# Reading a Predicted Interface, One Substitution at a Time

A phenylalanine on a loop is the most distinctive feature of this site: a large, greasy aromatic ring that a binder can cover. It belongs to an EVE domain-containing protein from Candidatus Cryosericum hinesii, and the sequence used here may be one domain of it.

Target sequence: MATPRLGRRQLTRRAIHNEEAAAFLSGLPASPESCSQSDFTCASLTNTSSRRYENMLTWIFQGNPNLFHIDEYLSSRQHQQIVWAIRQKHFIKDITIGDEVYIWRANGHNPGTGGIVAKGTITSAPEDMLDDAPDLWMQPEVPLSMPRVRISLDEVRLTEEQGMIARVELLHDPNVNSMLILRFALLTNYKLDVKHAEYIGELWDKRRR

The binder is a 79-residue helical minibinder.

Starting design: NEEFEELVKALLHGFGEGKPREAMRRFARAIGKEDSPEFKEMFEATKDADMDEQFKGFLAFLKVVDPELHEKMKDLLGL

Here is the predicted structure of the unmutated complex.
Amino acid sequence: MATPRLGRRQLTRRAIHNEEAAAFLSGLPASPESCSQSDFTCASLTNTSSRRYENMLTWIFQGNPNLFHIDEYLSSRQHQQIVWAIRQKHFIKDITIGDEVYIWRANGHNPGTGGIVAKGTITSAPEDMLDDAPDLWMQPEVPLSMPRVRISLDEVRLTEEQGMIARVELLHDPNVNSMLILRFALLTNYKLDVKHAEYIGELWDKRRR
Amino acid sequence: NEEFEELVKALLHGFGEGKPREAMRRFARAIGKEDSPEFKEMFEATKDADMDEQFKGFLAFLKVVDPELHEKMKDLLGL
């Protein structure tokens, strides 16, 4: 069984990404980075959490709690590094260090529990890597090297009390209810268009604890 | 390979716009299978399905009419 990291094929098959329209609209930035006046290299600028660029992309990466102990993984690595598979290979060229990422927990067997549970920053280009938490998969398998990225995990909010953004709330919000992950949940990696990304950022920041 | 990637991106873009039926038809047309009985059967069978099930039906159609293209799509999308 070659079950991919972060879920079985069924989880990744419940997601769609609006790649070309979103890429065209979000491709309006002239350059992914404009170096600051501080004389740092662009690589060193992407290592600071306070730096945002006009062409920064925002991603949703999905995990399935039926297949992976996602809550344990995220809670044990707050303010540290996590690793996530890039299963939609057409995104490999788009993902850039400094990009923003939200971690999405699928409902799994517990309806109403899914939604955005963490925020992080991409800290590596996609490269072939092994899973960094093989013991957290519900069904052990031979480790598989595949495209993955490293993420600096900025904040984890696993419950509504902690400030997660529930899927059911997003379904009923006309500003974002057209997000692809809400209607097509087969994929692991989703690119947010600029307006959805800005709105999600506002929702996330309002719930800061 | 580049042309195929653009067809898959267009398919996913159509799903993202809430137009999965039109996107599947355009893909089938691009591969010369829009008028095939396999496409028509899948298209009718999935007309009331959600997007997840429509895409699964499309993959099954592709597997029947072009197994190599089906494998390329699954590889590209990590399915």

The phenylalanine is the target's F184. Nearby lie the target's L186 and R183, a helix carrying K89 and H90, and another helix carrying E20, A21, F24 and L25. In the starting design, helix 4 of the binder covers F184, helix 1 reaches H90, and the end of helix 5 runs beside R87, Q88 and K89.

Nothing here was measured: the structures are predicted, and each verdict on binding is a calculation from how a structure prediction model scored the interface. Each candidate is compared with the working design, the best one so far.

## 1. E6I and L76H

What happens if binder helix 1 swaps an acid for a greasy side chain at E6I, while helix 5 takes a histidine at L76H? The pair is computed to be strongly unfavorable, and the working design stays as it was. Before, E6 sat near the target's E20, a like charge, and L76 shared a backbone hydrogen bond with K89. That bond survives, and H76 gains contact with H90, but I6 finds only a faint touch on L25 and the binder's E5 loses H90. Perhaps a polar ring suits position 76 less well than leucine, though the pair cannot be separated here.

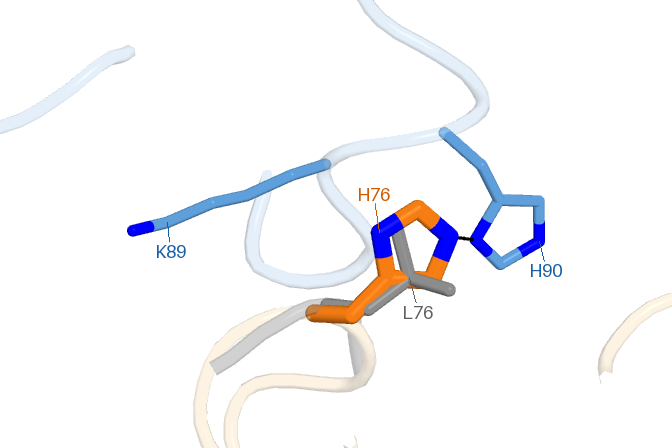
Close-up of L76H near the target's K89 and H90, with the old side chain in gray, the new one in orange and the target's residues in blue. These views use one predicted model apiece and draw its polar contacts as dashes; the text follows the consensus of the predictions, so the two can differ.

## 2. F43Y and L76F

Could an aromatic ring work at position 76 if it were nonpolar, as in L76F, tried together with F43Y on helix 3? This candidate is far less likely to bind, by the model, and is set aside. Residue 43 has no lasting contact with the target before or after. F76 does rest against H90, but the backbone bond to K89 is gone, as are E5's contact with H90 and M51's with F184. The larger ring may not fit where leucine did, although F43Y could also contribute.

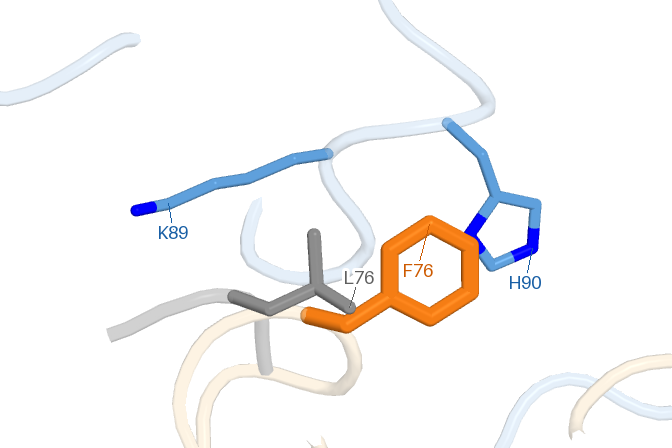
Close-up of L76F beside the target's K89 and H90.

## 3. L12A and L79I

How much does the binder depend on L12 in helix 1 and L79 at its very end, if they become L12A and L79I? Predicted affinity decreases sharply, and neither substitution is kept. L12 made only light contact around H17, H90 and F184, while L79 lay against R13. The model no longer places the candidate reliably, so there are no new contacts to interpret. Alanine removes much of leucine's greasy bulk, which may matter, but the two changes were not tested apart.

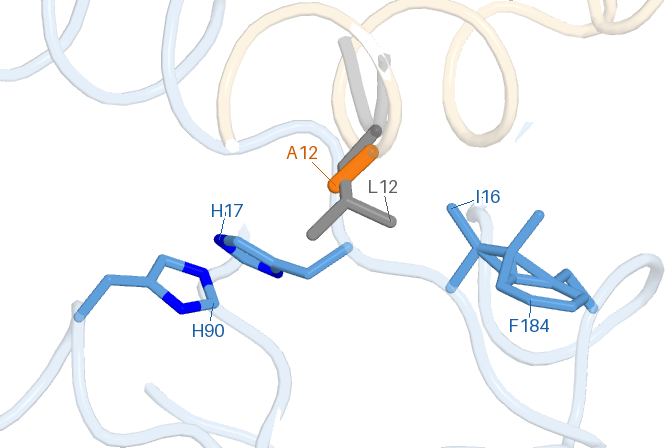
Close-up of L12A with the target's I16, H17, H90 and F184.

## 4. E3F and L11M

What if helix 1 offers more greasy surface, with E3F near its start and L11M further along? The candidate outperforms the working design in silico, so both substitutions are carried forward. Neither original residue had a lasting contact. Now F3 lies against the target's H17, A21 and L25, and M11 lightly touches F24. The binder also shifts, bringing E6 onto L25, L7 onto A21 and A10 onto F24. A nonpolar ring plausibly suits this patch better than a charged glutamate, but the gain belongs to the pair.

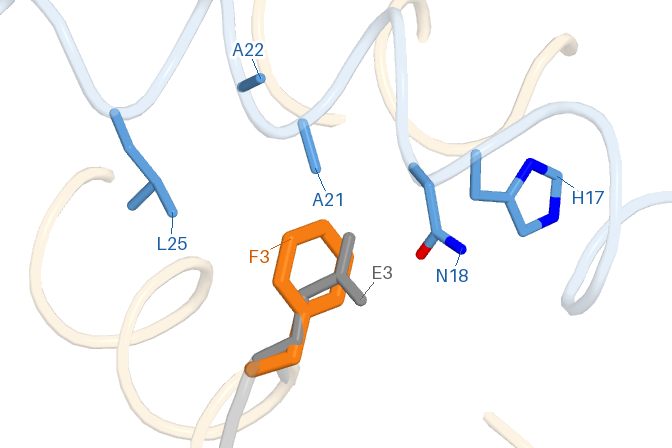
Close-up of E3F with the target's H17, A21 and L25.

## 5. D52S

Can a small, neutral serine replace the aspartate on helix 4, as D52S? It is computed to be very unfavorable, and D52 stays. The aspartate touches F184 and L186, and its side chain hydrogen-bonds to the backbone of A185. S52 keeps only the L186 contact, and several helix 1 contacts, including F3 and L7 with A21, disappear too. Since this substitution was made alone, the drop is its own; the likely reason is that serine is too short and lacks the charge.

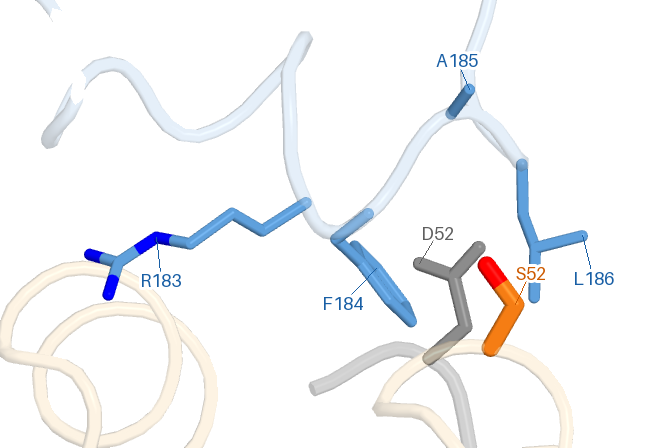
Close-up of D52S near the target's F184, A185 and L186.

## 6. F3E and A60E

Does the working design need its phenylalanine at position 3, or can it return to glutamate through F3E, alongside A60E on helix 4? The model sees no real difference, and the working design keeps F3 and A60. E3 makes no lasting contact, and the contacts of E6, L7 and A10 with the target's helix vanish as well. Residue 60 touches nothing steadily in either version. The lost contacts would suggest a penalty, so they do not explain this result; A60E may be masking a cost, or F3 may matter less than it appears.

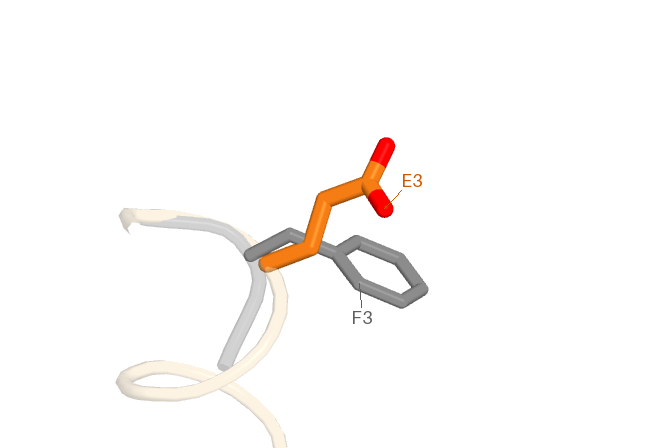
Close-up of F3E, with no target residue close enough to be drawn.

## 7. D66I and G78A

What do an isoleucine in a binder loop, D66I, and a methyl group near the end of the chain, G78A, do together? The candidate falls far behind in silico and is dropped. Residue 66 has no steady partner either way. G78 had shared a backbone hydrogen bond with R87; A78 pairs with L186 instead and touches L187 and T188. Meanwhile the salt bridge between the binder's D75 and the target's K89 is lost. Even alanine's small added bulk may disturb this close backbone pairing, but D66I is not ruled out as a cause.

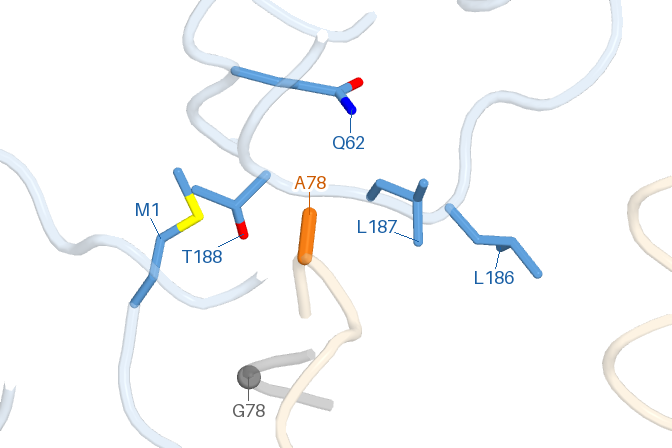
Close-up of G78A with the target's L186, L187 and T188.

## 8. R26M

If the arginine on helix 2 already rests against F24, would an uncharged, greasy methionine do as well, as R26M? It is less likely to bind, by the model, and R26 is retained. M26 still touches F24, so that contact alone does not explain the loss. Elsewhere, E6 comes away from L25 and L7 from A21. One possibility is that arginine's positive charge helps beside a target helix that also carries the acidic E20.

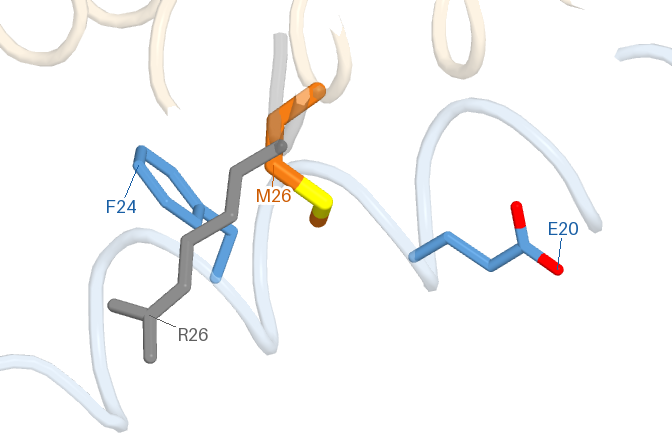
Close-up of R26M with the target's E20 and F24.

## 9. K72R

Does it matter which positively charged residue helix 5 carries at position 72, when lysine becomes arginine in K72R? Predicted affinity holds steady, and the working design keeps its lysine. K72 only grazed the target's R13, and R72 has no lasting contact. With the charge unchanged and so little contact to lose, a flat result is unsurprising.

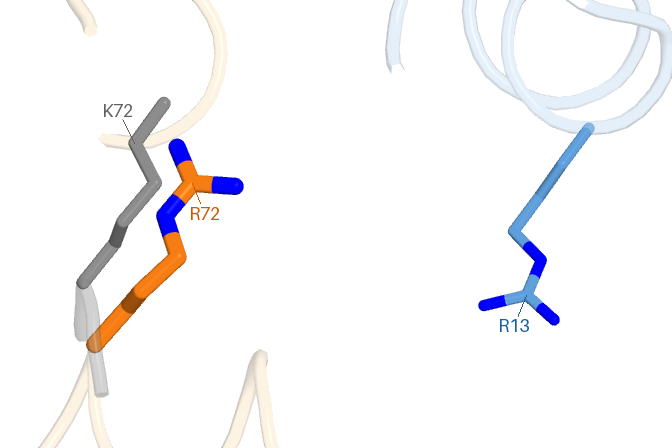
Close-up of K72R near the target's R13.

## 10. F55L

Will any greasy side chain do against F184, or does helix 4 need its ring, as F55L asks? The substitution is computed to be severely unfavorable, and F55 remains. The phenylalanine lies against both F184 and L186. With leucine, the model finds no dependable placement for the binder. Leucine is also hydrophobic, so the likely loss is the size and aromatic character of the ring.

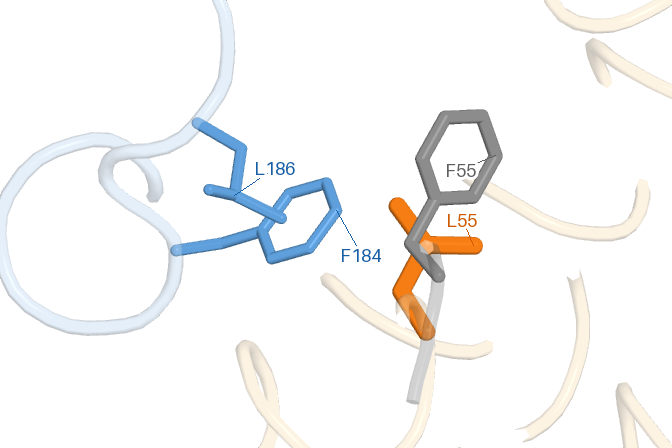
Close-up of F55L with the target's F184 and L186.

## 11. D75P and L79S

What becomes of the end of helix 5 when D75P removes an acid and L79S makes the last residue polar? The candidate greatly underperforms in silico, and the working design is unchanged. D75 had formed a salt bridge with K89, while L79 merely brushed L186. No trustworthy placement emerges for the new version. Proline has no charge to offer K89, a plausible reason for the drop, though L79S came with it.

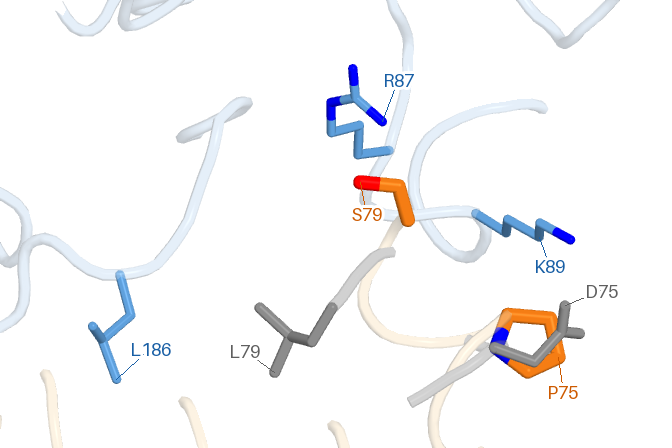
Close-up of D75P and L79S with the target's R87, K89 and L186.

## 12. E6I

How does E6I fare by itself, now that E6 rests against the target's L25? The model rates it level with the working design, which keeps its glutamate. I6 has no steady contact, and L7 also loses A21. Isoleucine is greasy and might have been expected to suit L25, but the contacts show no such gain, nor do they explain why their loss costs nothing.

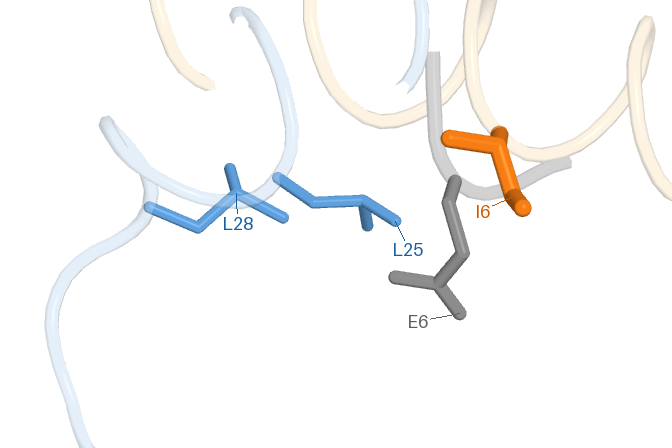
Close-up of E6I near the target's L25 and L28.

## 13. L76V

Is a slightly smaller greasy residue enough on helix 5, as L76V? Predicted affinity drops steeply, and L76 stays. Leucine touches both K89 and H90 while sharing a backbone hydrogen bond with K89. Valine keeps the bond but loses the side-chain contacts, and the backbone bond from the binder's G16 to R183 goes too. Valine is probably too small to fill leucine's place.

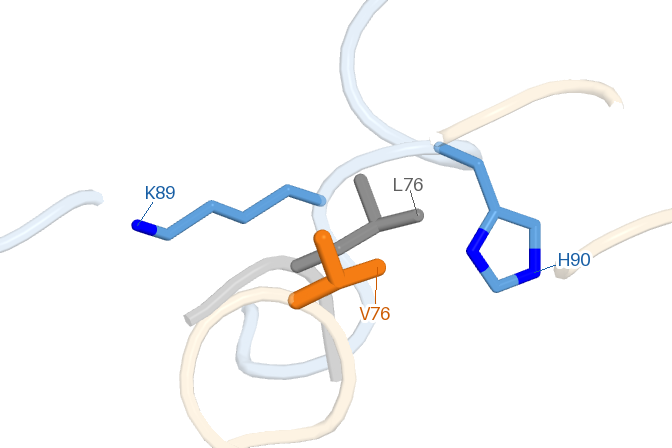
Close-up of L76V beside the target's K89 and H90.

## 14. R29K and L69T

Can helix 2 trade one positive charge for another with R29K while helix 5 takes a polar threonine at L69T? Predicted affinity increases, and both substitutions join the working design. The contacts offer no clear reason: R29 had rested against E20, K29 shows no lasting contact in this model, and residue 69 has none before or after. The binder shifts somewhat, but the credit cannot be divided.

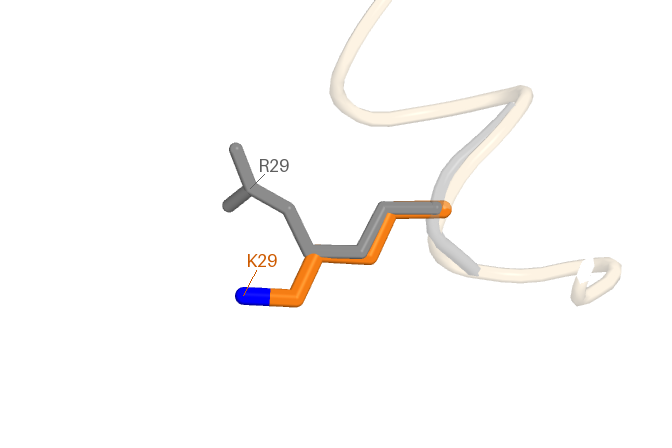
Close-up of R29K, with no target residue close enough to be drawn.

## 15. G16E

Position 16, near the end of helix 1, has no side chain to offer; what does G16E add? The candidate is more likely to bind, by the model, and E16 is carried forward. The backbone hydrogen bond to the target's R183 is preserved, and the new side chain lies against L180. The acid may also be welcome near the positively charged R183. This substitution was made alone, so the gain is its own.

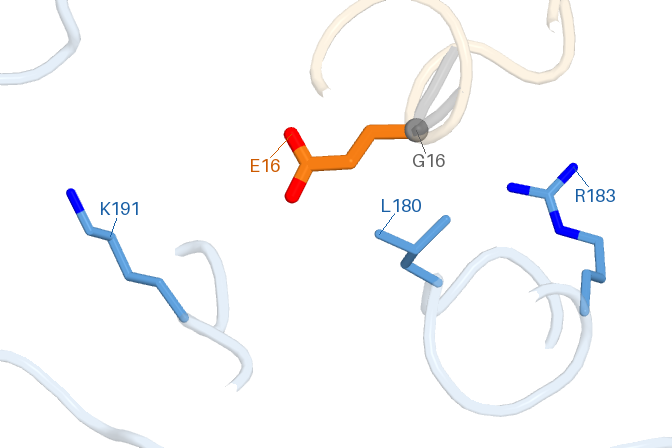
Close-up of G16E with the target's L180, R183 and K191.

## 16. E6R and L77D

What if helix 1 reverses a charge with E6R and helix 5 gains one with L77D? This pair is computed to be deeply unfavorable, and it goes no further. E6 had rested against L25, and L77 had made a backbone hydrogen bond to Q88. The model cannot settle on a placement for the candidate. Replacing greasy L77 with a charged residue may be the costlier change, but the pair leaves that open.

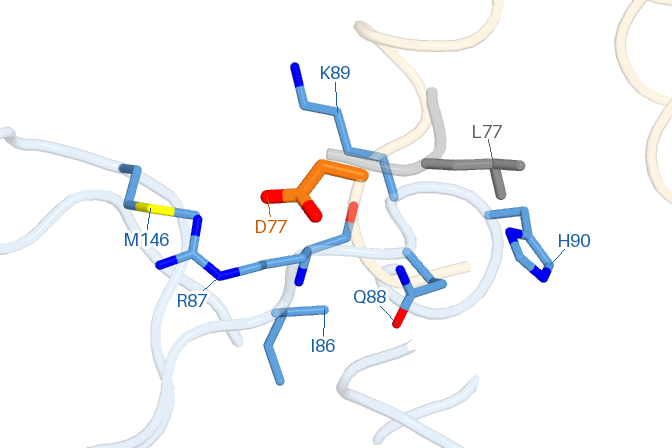
Close-up of L77D with the target's Q88, K89 and H90.

## 17. E2K and E16D

Would a shorter acid serve at position 16, with E16D, when E2K also changes the charge at the start of helix 1? The candidate is predicted to bind about as well as the working design, which keeps E2 and E16. Residue 2 has no steady contact in either form. D16 only lightly touches S178, L180 and R183, where E16 had made firmer contact. The negative charge is kept, which may be why little changes, though E2K could be offsetting a small loss.

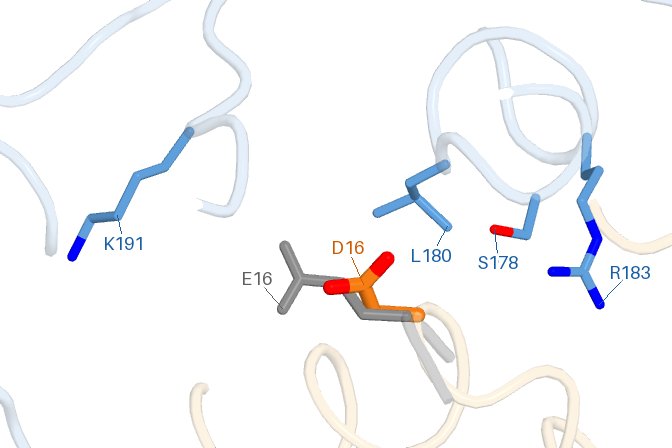
Close-up of E16D with the target's S178, L180 and R183.

## The design that comes out ahead

The overall best is the candidate with G16E, which also carries E3F, L11M, R29K and L69T. It is predicted to outperform the starting design by a wide margin, and its interface is modelled with confidence. In this final model, K29 does form a salt bridge with the target's E20.

Final design: NEFFEELVKAMLHGFEEGKPREAMRRFAKAIGKEDSPEFKEMFEATKDADMDEQFKGFLAFLKVVDPETHEKMKDLLGL

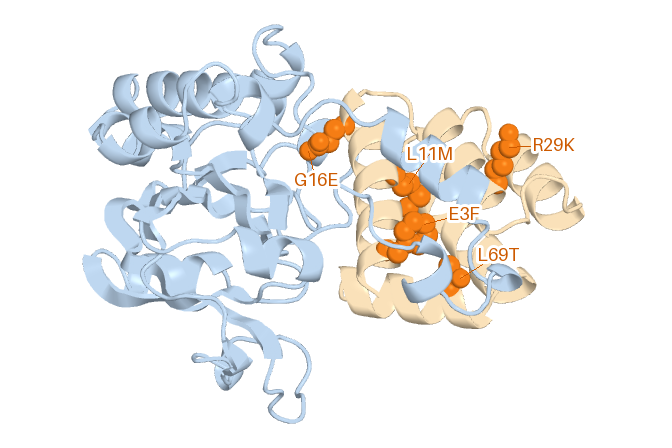
The whole final complex, with the target in pale blue, the binder in pale orange and the side chains that differ from the start as orange spheres.

## What this target wants from a binder

The predictions favor a greasy, well-filled contact around F184 and L186. Position 55 wants phenylalanine rather than leucine, and position 52 wants an aspartate that can reach the backbone of A185, a job serine does not do.

Along K89 and H90, position 76 wants leucine. Valine alone fares far worse, and histidine and phenylalanine fail in pairs. An acid at 75 suits K89, and glycine at 78 suits the backbone pairing with R87, but the evidence for both comes from paired substitutions.

Near R183 and L180, an acid at position 16 is favored over glycine, with glutamate making the firmer contact. Against the helix from E20 to L25, arginine is preferred to methionine at 26, and lysine at 29 is a reasonable partner for E20, though its benefit was never isolated. Phenylalanine at 3 covers A21 and L25, yet the mixed result on reversing it advises caution. Position 6 tolerates isoleucine, and position 72 accepts either lysine or arginine.

What the predictions advise against is shrinking F55, shortening D52 or resizing L76. L12, L77 and L79 are also best left alone until their substitutions are tested singly.